# Shaping a nanobody against the UPF0102 protein SAMN05216456_3090

The nanobody covered a largely hydrophobic surface of the UPF0102 protein SAMN05216456_3090: a leucine-rich helical face, flanked by aromatic loop residues and edged with arginines. Every structure and outcome here reflects a computed view of the interface, and none was measured at the bench.

Target sequence: MQPSPSRPSNKRQVAERDGQRGEALAALFLQLKFYRLRDRRYKTPVGEIDLVLERGSTLVFAEVKMRSKWERADEALEAVNVSRIVRAAEYWLARHPEDREKSCRFDVIFLAPGRWPRHLINAFDAG

Starting nanobody: QVQLQESGGGLVQAGGSLRLSCAASGNISSINAMGWYRQAPGKEREFVAAIDRDGYTLYADSVKGRFTISRDNAKNTVYLQMNSLKPEDTAVYYCASGGRGYWGQGTQVTVSS

A model of the two together, with the target as the first chain:
Amino acid sequence: MQPSPSRPSNKRQVAERDGQRGEALAALFLQLKFYRLRDRRYKTPVGEIDLVLERGSTLVFAEVKMRSKWERADEALEAVNVSRIVRAAEYWLARHPEDREKSCRFDVIFLAPGRWPRHLINAFDAG
Amino acid sequence: QVQLQESGGGLVQAGGSLRLSCAASGNISSINAMGWYRQAPGKEREFVAAIDRDGYTLYADSVKGRFTISRDNAKNTVYLQMNSLKPEDTAVYYCASGGRGYWGQGTQVTVSS
């Protein structure tokens, strides 16, 4: 009799689905604000960008954060790995010359259960 | 270009139900998110519900549990099933696409007390 493959725990399965659902909700939310979705979960050797969007001449690199409660903007930014996101954005621009003349912006989308998404525009500089 | 056509509006008593439809046509291959907004007289247009191509949904708190958004990809149509309607739901309902921001012309929903 062959042993059955182990299955992830219910908590891990729920966390993975909540993470994917959170990113999908943020992408949907931003599209309703008329940002055009360019890519999701953009992976590079130096980091990952949750969402890449554009509106007009602005290119937006957005990080999605799932929280149990709302936080002040300053406290929320402490959890963001700014240098990795900036390096991944530079990797994007190297591969997308059509975007090099656009203004770039780094946003954070906060999600909490039962709460409307919070869009923190221009949350940090490339800097 | 994309054209969005709403239908299904009308007059209904409080507690009743209506189903709105939004048919999309034209260059629709680029449309991912579609949704509904509403505007009551003298008020700002507000978000109601949205759905993406994969079926993920988002609802305004005021309609959660009463309204259900759904999508028929074969017909390129999005539906808003509105149950337990209240006089406060009276508005012009607009279909919109995400991204480039195409809008329908709106359909009136009137909920009498």

Numbering runs sequentially along each chain and follows no antibody scheme. In the starting model, binder F47, A50 and L58 together covered target L25, L28, F29, L32 and W116, while binder Y56 lay against target R21 and A24. Binder A33 and G99 met target Q31, binder Y37 hydrogen-bonded to the backbone of target L32, and binder W103 rested on target F34. Each variant was made from the best design so far, the incumbent, and compared with it.

## 1. G98->H/G99->Y

This pair of CDR3 substitutions was predicted to be very harmful. Binder G98 had grazed target Q31, and G99 had formed a backbone-to-backbone hydrogen bond with it. The variant could not be placed reliably. Two rings may have crowded the loop, though neither was tested alone.

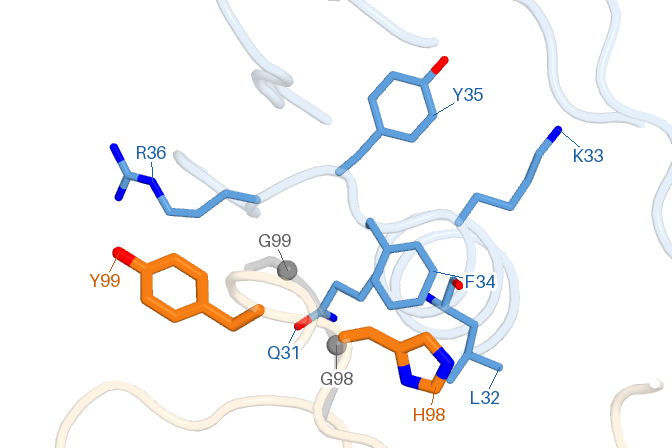
G98->H/G99->Y laid onto the earlier pose beside target Q31 through R36, with old side chains gray, new ones orange and target residues blue. In every panel, a dashed line is a polar contact in that particular model; the discussion ignores those that don't recur across predictions.

## 2. N32->D

In CDR1, N32->D was predicted to be harmful. The asparagine had only brushed target Q31, yet with aspartate the binding pose became uncertain. So slight a contact did not explain the loss.

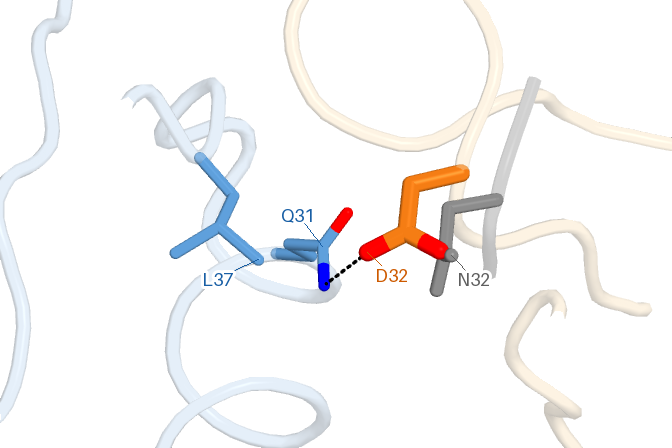
N32->D beside target Q31 and L37.

## 3. A33->Y

The prediction for A33->Y was strongly harmful. This CDR1 alanine had sat against target Q31, and no dependable complex emerged with tyrosine. A site that suited a methyl group probably lacked room for a phenol ring.

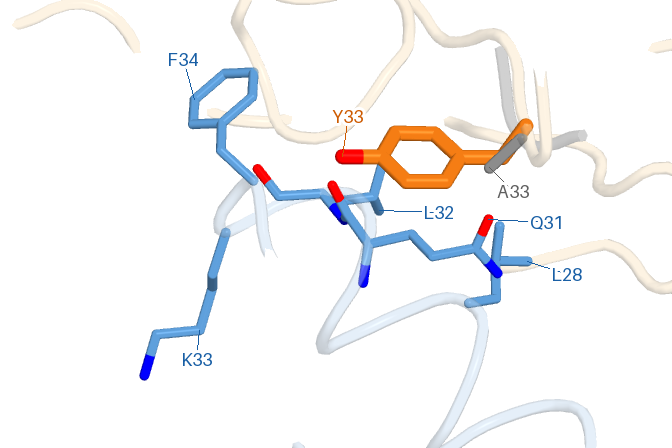
A33->Y overlaid on the earlier pose, with target L28, Q31, L32 and F34.

## 4. A33->G/L58->F

Combining A33->G with L58->F was predicted to do considerable harm. Binder A33 had contacted target Q31, and L58 in CDR2 had nestled among target L25, L28, F29 and W116. The variant had no convincing pose, which could reflect the missing methyl group, the larger and stiffer phenylalanine, or both.

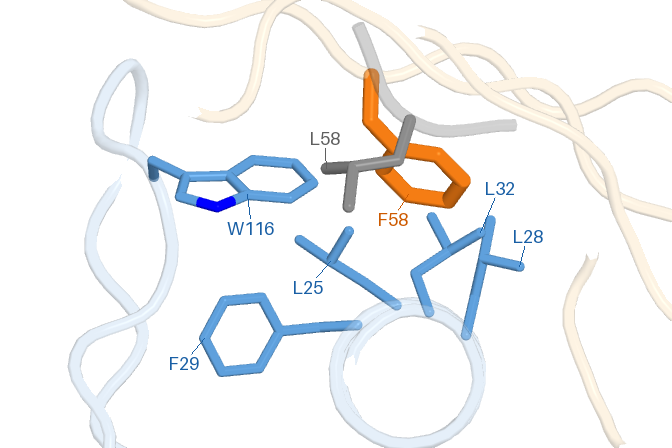
L58->F among target L25, L28, F29, L32 and W116.

## 5. D52->S/L58->M

These CDR2 substitutions were predicted to be helpful, and the variant became the incumbent. Serine, like the aspartate before it, barely reached target L28. Methionine kept the leucine's contacts with target L28, F29 and W116 but traded L25 for P117. Elsewhere, binder D54 gained a salt bridge to target R40. Removing a charge beside a leucine may have helped, but neither substitution could be credited separately.

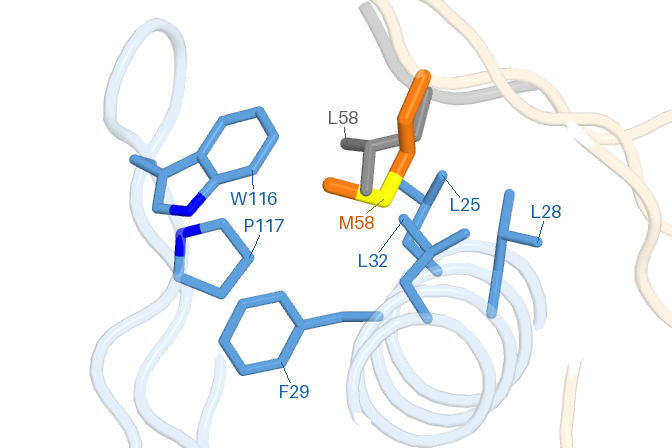
L58->M with target L25, L28, F29, W116 and P117.

## 6. G99->N

On its own, G99->N was predicted to be harmful. Asparagine leaned against target Q31 in place of the glycine's backbone hydrogen bond. Binder R100 no longer sat close to the like-charged target R36, but that relief apparently did not make up for the lost bond.

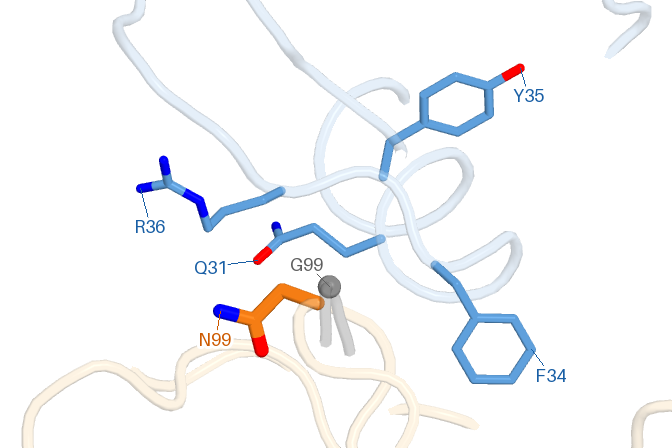
G99->N near target Q31, F34, Y35 and R36.

## 7. S52->F

A large harmful effect was predicted for S52->F. Serine had made only marginal contact with target L28, and phenylalanine left the complex without a trustworthy arrangement. Although an aromatic ring can pair well with leucine, the space here was probably too tight.

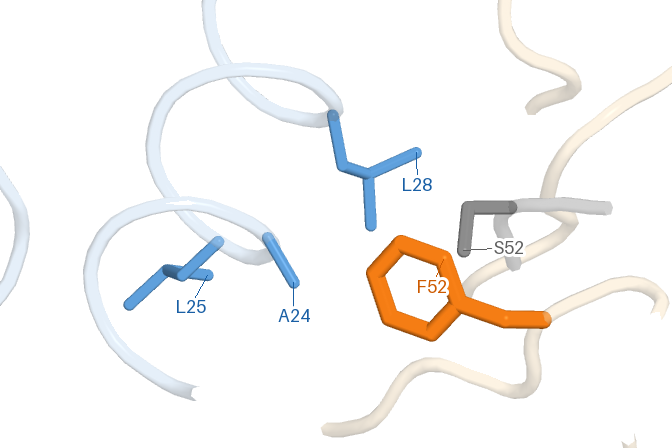
S52->F facing target A24, L25 and L28.

## 8. T57->L/G99->S

Together, T57->L and G99->S were predicted to be severely harmful. Binder T57 had skimmed target L25 and L28, while G99 had held the backbone bond to target Q31. With no reliable pose to inspect, this variant alone could not separate the CDR2 change from the CDR3 change.

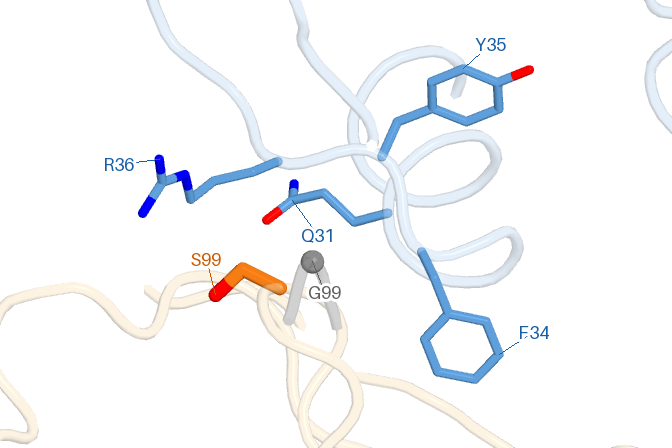
G99->S superimposed on the earlier pose, near target Q31, F34, Y35 and R36.

## 9. N32->D/D54->E

The pair N32->D/D54->E was predicted to be harmless but no improvement, so the incumbent stayed. Binder D32 kept the asparagine's packing against target Q31 and added a hydrogen bond to it, plus a salt bridge to target R40. Binder E54 preserved the existing bridge to that arginine, and S52 settled against target L28. The extra polar contacts may only have repaid the cost of taking charged groups out of water.

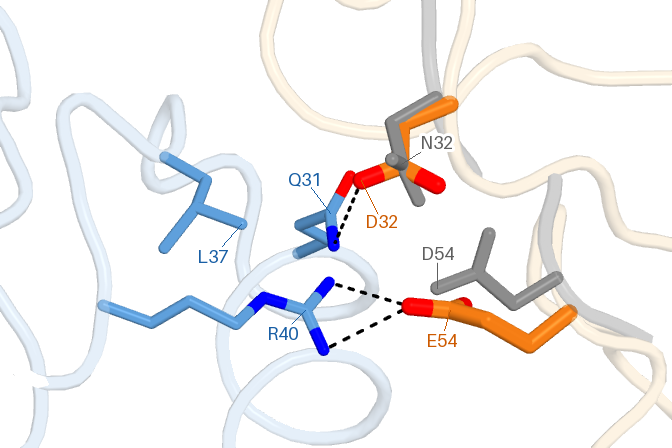
N32->D/D54->E with target Q31, L37 and R40.

## 10. D54->E/G99->N

Pairing D54->E with G99->N came out as harmful in the prediction. Glutamate maintained the salt bridge to target R40, while asparagine again replaced the backbone bond to target Q31 with simple packing. The resemblance to variant 6 pointed to binder position 99 as the likely cause.

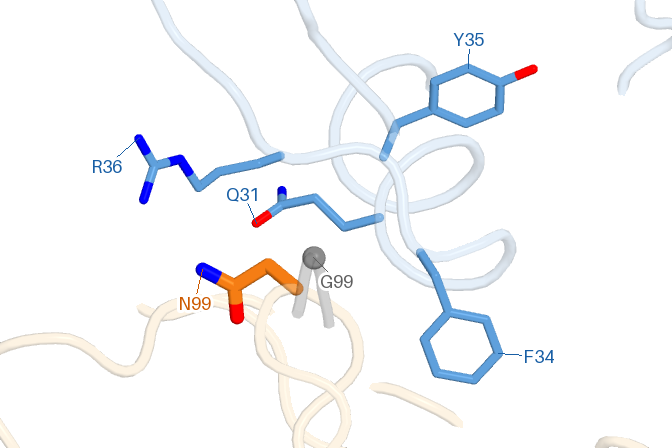
G99->N alongside target Q31, F34, Y35 and R36.

## 11. G99->S

The single substitution G99->S was predicted to be highly harmful. Where glycine had bonded to the backbone of target Q31, serine gave no credible pose, enough to account for variant 8. This loop may have favored a conformation easiest for glycine, although the contacts did not explain why serine fared worse than asparagine.

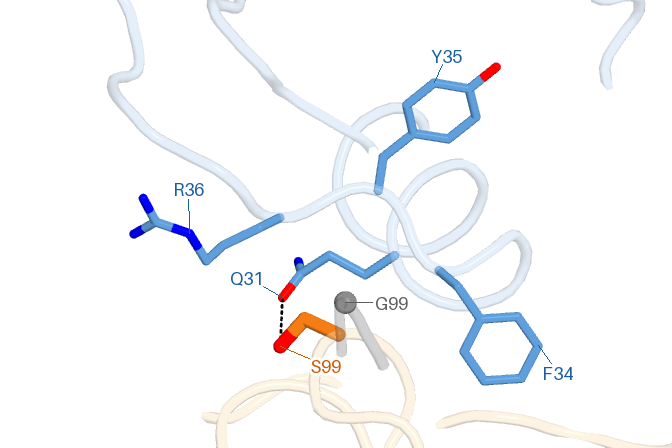
G99->S next to target Q31, F34, Y35 and R36.

## 12. D54->G/Y56->R

Substantial harm was predicted from D54->G/Y56->R. The substitutions removed both the carboxylate paired with target R40 and the ring lying on target R21 and A24, and the binder's placement became doubtful. Shifting CDR2 toward positive charge plausibly suited these arginines poorly.

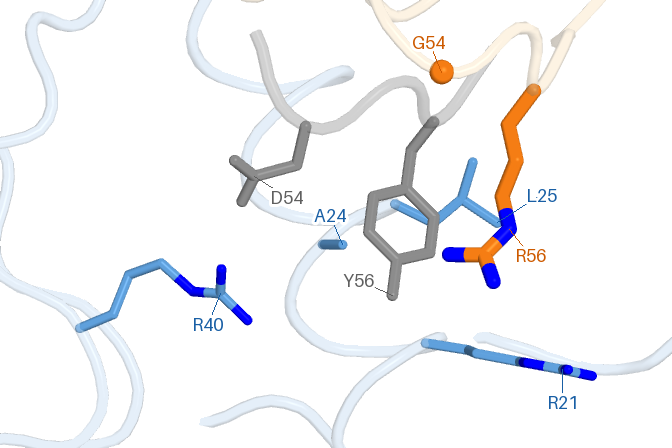
D54->G/Y56->R with target R21, A24, L25 and R40.

## 13. Y56->Q

Y56->Q was predicted to be very harmful. Tyrosine had covered target R21 and A24, whereas glutamine yielded no well-defined complex. A flexible amide probably could not replace the broad, flat surface that the ring offered this part of the helix.

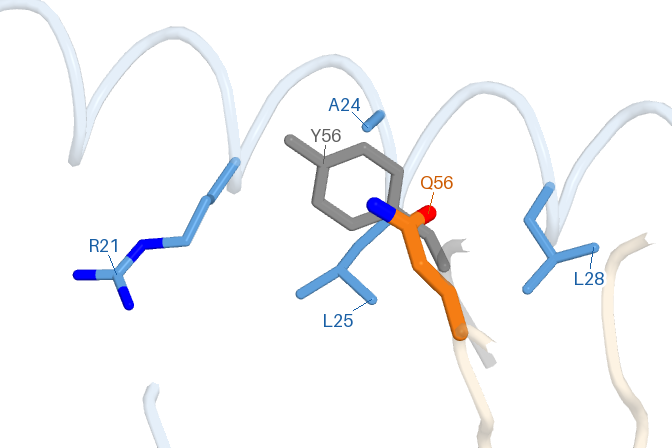
Y56->Q opposite target R21, A24, L25 and L28.

## 14. S97->D

In CDR3, S97->D was predicted to be helpful and was carried into the new incumbent. Both side chains scarcely reached target F34, so the benefit seemed indirect. Binder A96 now packed against target F34, and binder S52 against target L28. Binder G99 lost its backbone bond to target Q31, and binder R100 was no longer close to target R36. The aspartate may have resettled the loop, exchanging that bond for better packing and less repulsion.

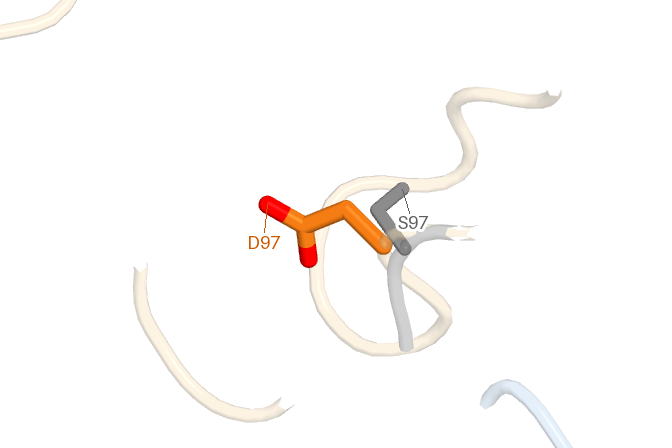
S97->D, with no target residue near enough to be drawn.

## 15. N32->S/Y56->E

The combination N32->S/Y56->E was predicted to be harmful. Binder N32 had lightly touched target Q31, and serine made no consistent contact. Glutamate formed a salt bridge with target R21 but gave up the tyrosine's packing on R21, A24 and L25. In line with the other replacements of binder Y56, this suggested that the ring mattered more than charge pairing.

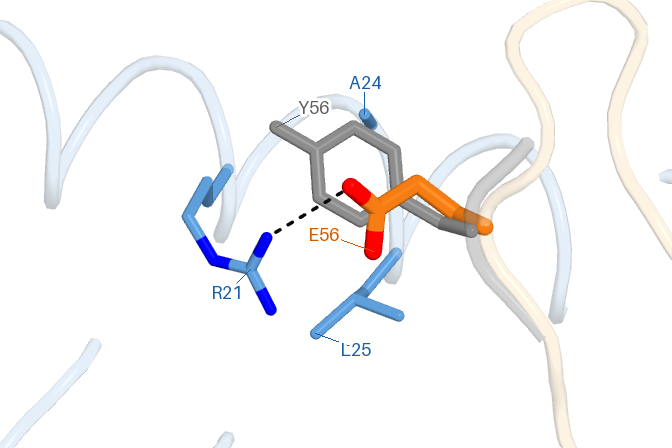
Y56->E beside target R21, A24 and L25.

## 16. M58->L/G99->N

A helpful effect was predicted for M58->L/G99->N, and both substitutions were kept. Leucine regained target L25 while retaining L28, F29, W116 and P117. Binder G99 had by now only grazed target Q31, Y35 and R36. Asparagine packed against Q31 and R36 and hydrogen-bonded to Q31 and the backbone of target L37. Unlike in variants 6 and 10, it had no glycine backbone bond to sacrifice, which may explain the reversal, though its share of the gain was not isolated.

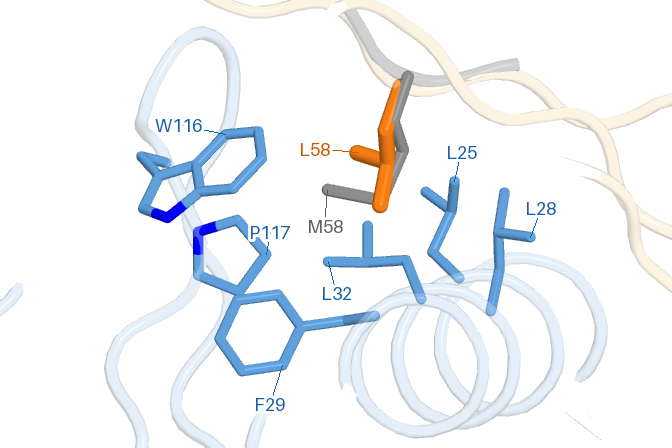
M58->L among target L25, L28, F29, L32, W116 and P117.

## The resulting design

Variant 16 was the best overall, with a confidently modelled interface predicted to be far better than the starting one. It carried D52->S/S97->D/G99->N, position 58 having returned to leucine.

Final nanobody: QVQLQESGGGLVQAGGSLRLSCAASGNISSINAMGWYRQAPGKEREFVAAISRDGYTLYADSVKGRFTISRDNAKNTVYLQMNSLKPEDTAVYYCADGNRGYWGQGTQVTVSS

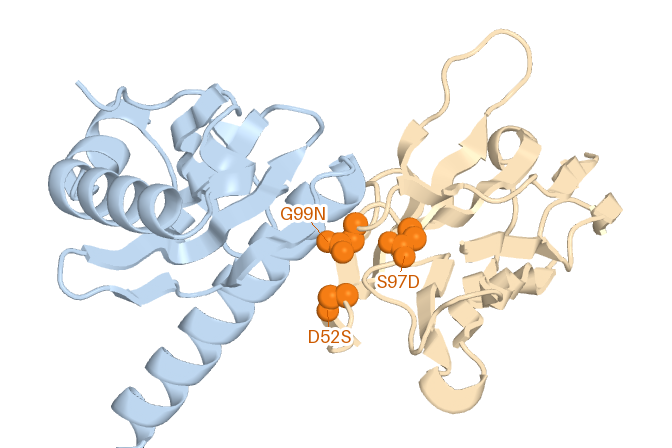
The whole final complex, with the target pale blue, the binder pale orange and side chains that differ from the start as orange spheres.

## What this target wants from a binder

The predictions favored hydrophobic cover for the target helix and its neighboring loops. Binder F47, A50 and a leucine or methionine at 58 covered the patch around target L28, L32 and W116. Binder Y37, A96 and W103 met target F34, although they, like F47 and A50, were never varied. The models also preferred small side chains at binder 33 and 52, tyrosine at 56 against target R21 and A24, and an acid at 54 facing target R40.

In CDR3, the favored combination was aspartate at 97 with asparagine at 99, the latter reaching target Q31 and L37. While 97 was still serine, glycine did best at 99, so a substitution rejected in one setting could be worth revisiting after a neighbor changed.

The predictions argued against bulky rings at binder 33 or 52, serine at 99, and trading the Y56 ring for a polar or charged side chain. Added salt bridges did not by themselves ensure better predicted binding.